User: The target is human RNA-binding protein 26 (RBM26): TKLELRKVPPELNNISKLNEHFSRFGTLVNLQVAYNGDPEGALIQFATYEEAKKAISSTEAVLNNRFIKVYWHRE

The starting antibody Fv, numbered sequentially along each chain, is: VH: QVQLQESGAGLVKPSETLSLTCGVAGGSFSGYHWSWIRQPPGKGLEWIGEIYHSGSTQYNPSLKSRVTISVDTSKSQFSLKLSSVTAADTAVYYCARSPFFDWDSGWFDYWGQGTLVTVSS VL: DIQMTQSPSILSASVGDRVTITCRASQSISSALAWYQQKPGKAPTLVIYDASSLESGVPSRFSGTESGTEFTLTISSLQPDDFATYYCQQIDRYPATFGQGTKLEIK

Backbone model:
Amino acid sequence: TKLELRKVPPELNNISKLNEHFSRFGTLVNLQVAYNGDPEGALIQFATYEEAKKAISSTEAVLNNRFIKVYWHRE
Amino acid sequence: QVQLQESGAGLVKPSETLSLTCGVAGGSFSGYHWSWIRQPPGKGLEWIGEIYHSGSTQYNPSLKSRVTISVDTSKSQFSLKLSSVTAADTAVYYCARSPFFDWDSGWFDYWGQGTLVTVSS
Amino acid sequence: DIQMTQSPSILSASVGDRVTITCRASQSISSALAWYQQKPGKAPTLVIYDASSLESGVPSRFSGTESGTEFTLTISSLQPDDFATYYCQQIDRYPATFGQGTKLEIK
Repeated sequence: TKLELRKVPPELNNISKLNEHFSRFGTLVNLQVAYNGDPEGALIQFATYEEAKKAISSTEAVLNNRFIKVYWHRE
Repeated sequence: QVQLQESGAGLVKPSETLSLTCGVAGGSFSGYHWSWIRQPPGKGLEWIGEIYHSGSTQYNPSLKSRVTISVDTSKSQFSLKLSSVTAADTAVYYCARSPFFDWDSGWFDYWGQGTLVTVSS
Repeated sequence: DIQMTQSPSILSASVGDRVTITCRASQSISSALAWYQQKPGKAPTLVIYDASSLESGVPSRFSGTESGTEFTLTISSLQPDDFATYYCQQIDRYPATFGQGTKLEIK
């Protein structure tokens, strides 16, 4: 249910911007910026697996930036 | 084989708008990012911006206030407008393609031949 | 913006020489680096992508390596066709940026 972002430009790596983009795919239950000490990193958690799968499978560039990377989060 | 060709006026007066079109032949237009890159005579290369077939754009911040890139997918063409030009905008202008969208590739595998645009009174 | 600094600016060499050109990124770009060759009056052509991958049709005497933020283009035995200007380029993030170029001249 958790997605990890990398290479988010710091000016876009904030709660408002990430919520605006990702809430389209489902209910967000956790959203952390500067994840794991990386100013370009973020963690996005959806309520359900299907919502997370919809988000990572989207062909729409995250925040109109094709270089932002989306991965399944590993515990 | 994909071929790109720039076209447009080679001479533009200061303060006017530079306008170029890139025609794309011999391959699919959809699914690729299309860029404009320029090179002042005797100098290096500067990326201007890119466009996806959806119309989504990204511009070099150094030029963003003066640049518009647009696309006409029905004609497999994309265009550049650069407003308020000065002599510093004199350069060879290239159009170029980046590899298919699903790869995080930012390099340019196909280039047009380039067209010189001179800004002069 | 990620600054790409090339060295040397001009390199004089003879046919048969082994030459190296270096490009340094101002921050980590992973392997997101390309090398281009440009001859006078022509568009650049892709030589190396992903720091070390040889573009189709490029002679095997060309190679690319990386160490941290430093990237090297090597030509193992210089041929007459190799005299040109070489540029590195990154787009690990926007905007895409190029090194200032290295002109490889005949000695």

Model: All structures and binding effects here come from predictions, not measurements.

User: The first round pairs VH H33D with VH S105Q. The histidine rests against target R66, and the serine makes a backbone hydrogen bond to it. Is the variant predicted to improve on the start?

Model: No, it is a large step backward, and the start remains the incumbent, the best design so far. No reliable bound pose emerges, so contacts cannot explain the loss or assign it to either mutation.

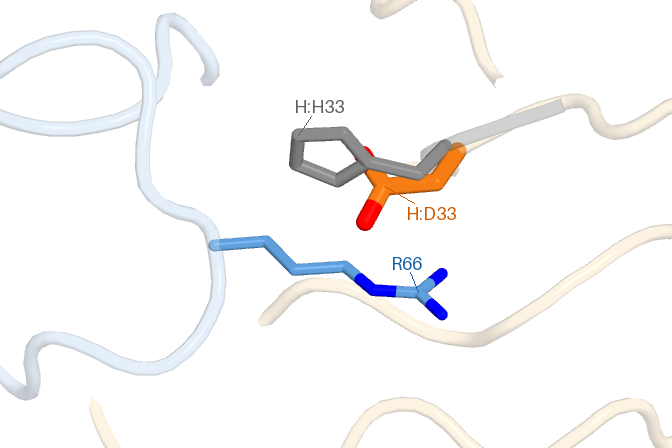
VH H33D near target R66, with the old binder overlaid on the new pose; old side chains are gray, new ones orange and target residues blue. Dashes in these pictures mark polar contacts in a single prediction; the text goes by what most predictions agree on, which may be fewer bonds.

User: Next come VH S105N and VH G106Q. The serine bonds to target R66, while the glycine grazes R66 and F67. Do they strengthen, weaken or preserve binding?

Model: They probably weaken it, by this estimate. VH Q106 packs against target R66, but VH N105 only brushes K7 and K69. Losing the backbone bond, along with a salt bridge from VH D104 to target K69, may outweigh the new packing.

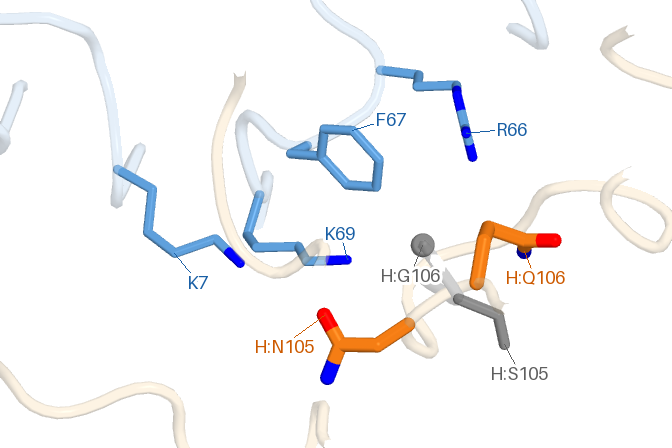
VH S105N and G106Q with target K7, R66, F67 and K69.

User: VH T57 makes a backbone hydrogen bond to target N64, VH S98 skims R66, and VL Y94 bonds to R66 while contacting N65 and F67. Do VH T57L, VH S98W and VL Y94E together gain affinity?

Model: No, predicted affinity falls sharply, with no dependable pose. Crowding near target R66 or loss of the tyrosine ring could contribute, but neither is isolated.

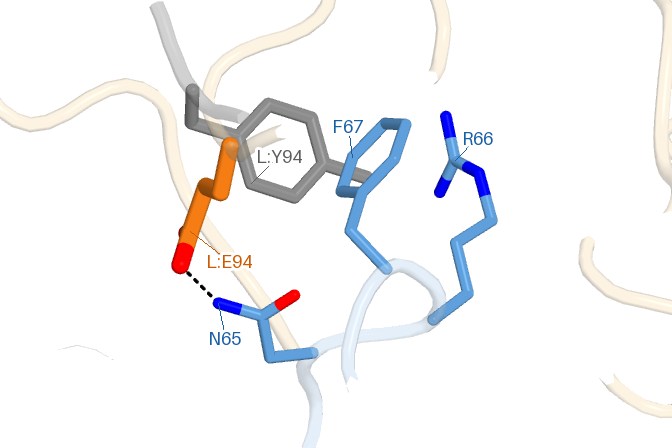
VL Y94E with target N65, R66 and F67.

User: Is combining VH H33Y, VH S105T and VL A96L an improvement? Both original VH residues contact target R66, whereas the alanine has no stable partner.

Model: Yes, a predicted improvement, and this becomes the incumbent. VH Y33 still lies against target R66, joined by VH F100, while VH T105 hardly reaches it. VL L96 takes over from VL I91 against target F67. Leucine plausibly suits that hydrophobic ring, though no single mutation can take the credit.

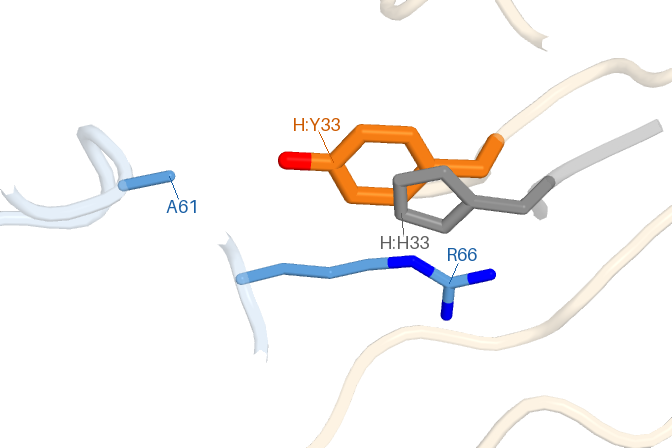
VH H33Y with target A61 and R66.

User: VL A32 has no lasting target contact. Does VL A32F strengthen, weaken or preserve binding?

Model: It roughly preserves it, by this estimate, so the incumbent stays. The ring only grazes target K7, perhaps too lightly to matter, and added VH contacts bring no clear benefit.

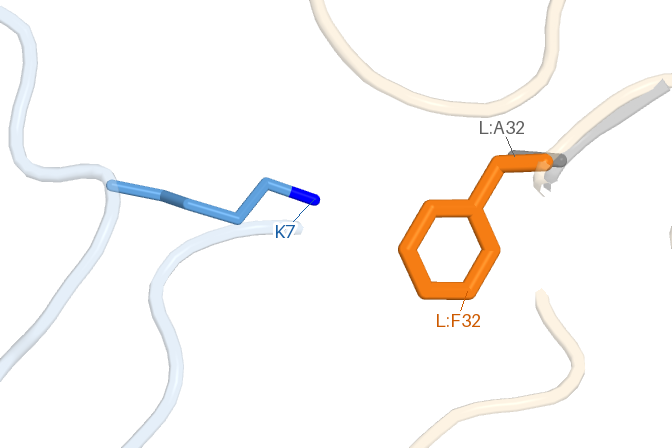
VL A32F with target K7.

User: Is VL A32I, replacing the same unengaged alanine, a gain-of-affinity mutation?

Model: No, computed affinity is about unchanged. Isoleucine just brushes target K7 and K69. New VH contacts may be offset by a lost salt bridge between VL R93 and target E40.

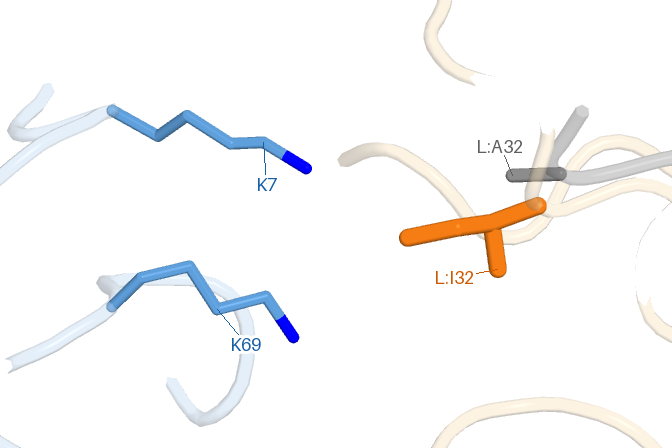
VL A32I with target K7 and K69.

User: Is VL A32W, again at that alanine, predicted to improve on the incumbent?

Model: Yes, and it is carried forward. Tryptophan packs against target K69, while VH Y52 gains contacts with T59 and E60, and VH E50 packs against R66. The larger ring probably covers the lysine's hydrocarbon stretch in a way that phenylalanine and isoleucine do not.

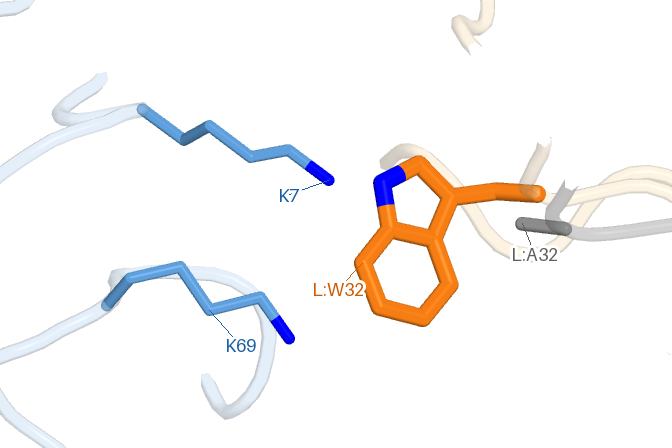
VL A32W with target K7 and K69.

User: VH E50 lies against target R66 and forms a salt bridge with it. What is your estimate for VH E50W?

Model: Predicted binding weakens greatly. There is no trustworthy pose to inspect, but removing the arginine's charge partner is a likely cause.

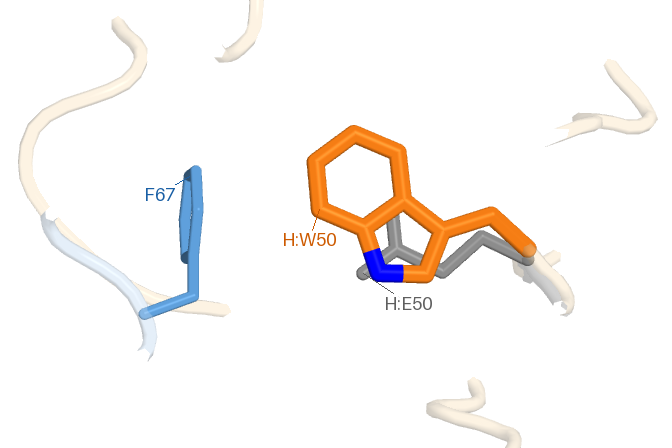
VH E50W with target F67, the old binder overlaid on the new pose.

User: Does VH E50F, replacing that same salt-bridging glutamate, gain affinity?

Model: No, modelled affinity drops steeply, again without a settled pose. Both aromatics remove the charge and add bulk, so either effect could be responsible.

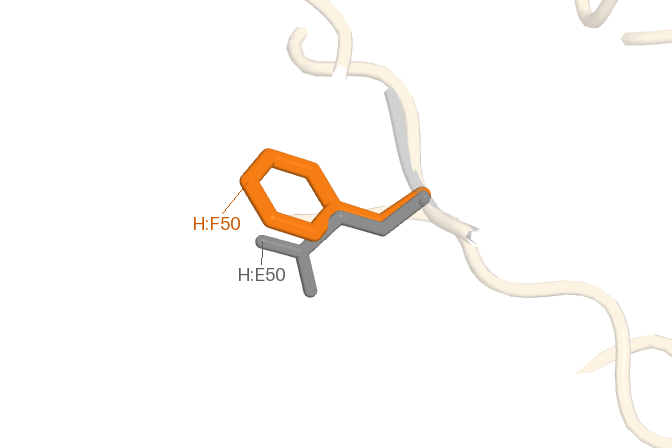
VH E50F, with the old binder overlaid on the new pose.

User: VH Q58 hydrogen-bonds to the backbone of target N64. Is VH Q58Y an improvement?

Model: No, it is predicted to be far worse. Tyrosine scarcely meets target N64, and VH Y52 loses its contacts with T59 and E60. The rigid ring apparently cannot reproduce the amide's bond, and gains at VH W103 and T105 do not compensate.

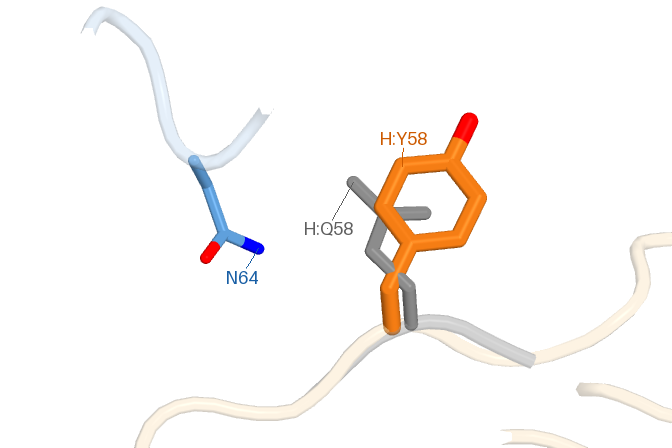
VH Q58Y with target N64.

User: Does VH Q58N, at the same contact with target N64, strengthen, weaken or preserve binding?

Model: It strengthens it, by this estimate, giving a new incumbent. Asparagine keeps the backbone bond. VH T105 gains packing against target R66, and VH W103 trades target S58 and E60 for K69. The shorter amide may let the neighboring loops settle more favorably.

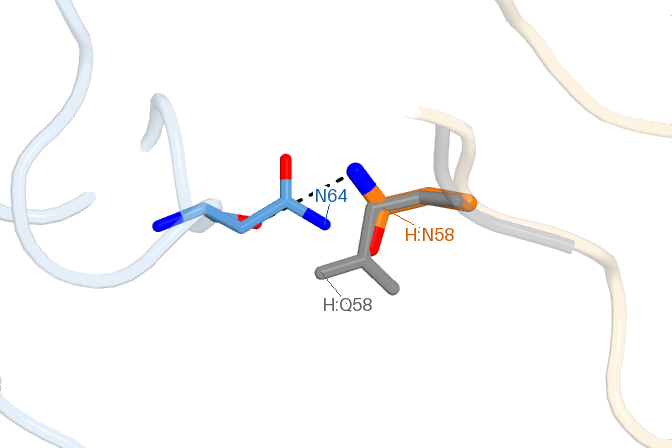
VH Q58N with target N64.

User: VL R93 now only skims target E40 and F67, while VL Y94 rests on N65 and F67. Do VL R93M and Y94L together raise affinity?

Model: No, expected affinity is much lower. Methionine grazes target F67, and leucine retains F67 but loses N65. VL W32 also parts from target K69, and VH S98 loses a hydrogen bond to R66. Leucine may be too small to span the tyrosine's site, though this round cannot separate the mutations.

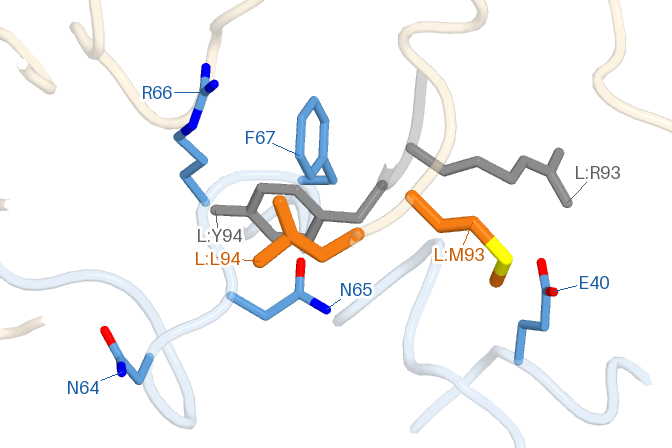
VL R93M and Y94L with target E40, N64, N65, R66 and F67.

User: VH T105 now hydrogen-bonds to target R66 and packs against R66 and F67. Is VH T105E an improvement?

Model: No, the prediction is a large step backward. Glutamate makes only glancing contact with target R66 and K69, and VH S98 loses its bond to R66. Despite the nearby positive charges, this position seems to favor a compact side chain.

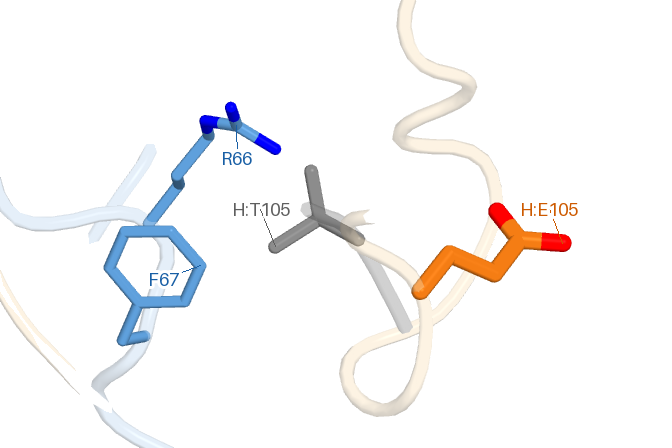
VH T105E with target R66 and F67.

User: VH Y33 leans on target R66, VH G106 brushes R66 and F67, and VL Y94 covers N65 and F67. How do VH Y33E, VH G106E and VL Y94Q together affect binding?

Model: They weaken it severely, by this estimate, leaving no credible pose. Removing two aromatic contacts is a plausible reason, but the individual effects are unknown.

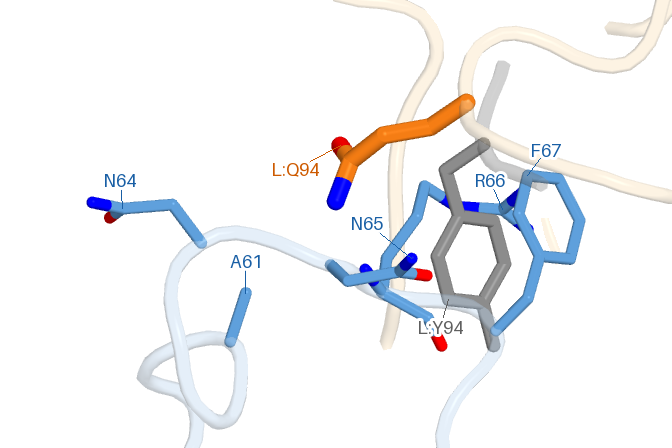
VL Y94Q with target A61, N64, N65, R66 and F67, the old binder overlaid on the new pose.

User: Which design is best overall?

Model: The incumbent carrying VH H33Y, Q58N and S105T with VL A32W and A96L is predicted to bind far better than the start: VH: QVQLQESGAGLVKPSETLSLTCGVAGGSFSGYYWSWIRQPPGKGLEWIGEIYHSGSTNYNPSLKSRVTISVDTSKSQFSLKLSSVTAADTAVYYCARSPFFDWDTGWFDYWGQGTLVTVSS VL: DIQMTQSPSILSASVGDRVTITCRASQSISSWLAWYQQKPGKAPTLVIYDASSLESGVPSRFSGTESGTEFTLTISSLQPDDFATYYCQQIDRYPLTFGQGTKLEIK

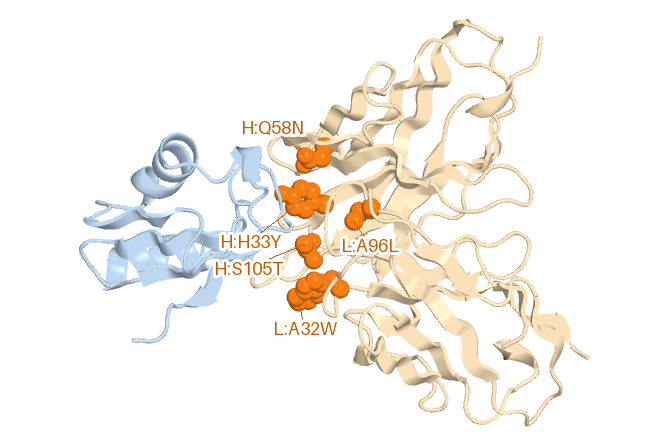
The final complex, with the target pale blue, the binder pale orange and side chains that differ from the start as orange spheres.

User: What does this target want from a binder?

Model: The predictions favor surrounding target R66 with an acid at VH 50, aromatics at VH 33 and 100, and small hydroxyl side chains at VH 98 and 105. Target F67 takes hydrophobic packing from VL Y94 and L96, while the N64 backbone suits an amide at VH 58, preferably asparagine.

Tryptophans at VL 32 and VH 103 pack against target K69, the latter also reaching I56, V62 and V70. VL D92 supplies a charge partner for target K7, and VH Y52 bonds to the T59 backbone.

The predictions disfavor aromatics at VH 50 or 58 and glutamate at VH 105. Replacing VL Y94 or putting an acid at VH 33 also looks risky, although that evidence comes only from combined mutations.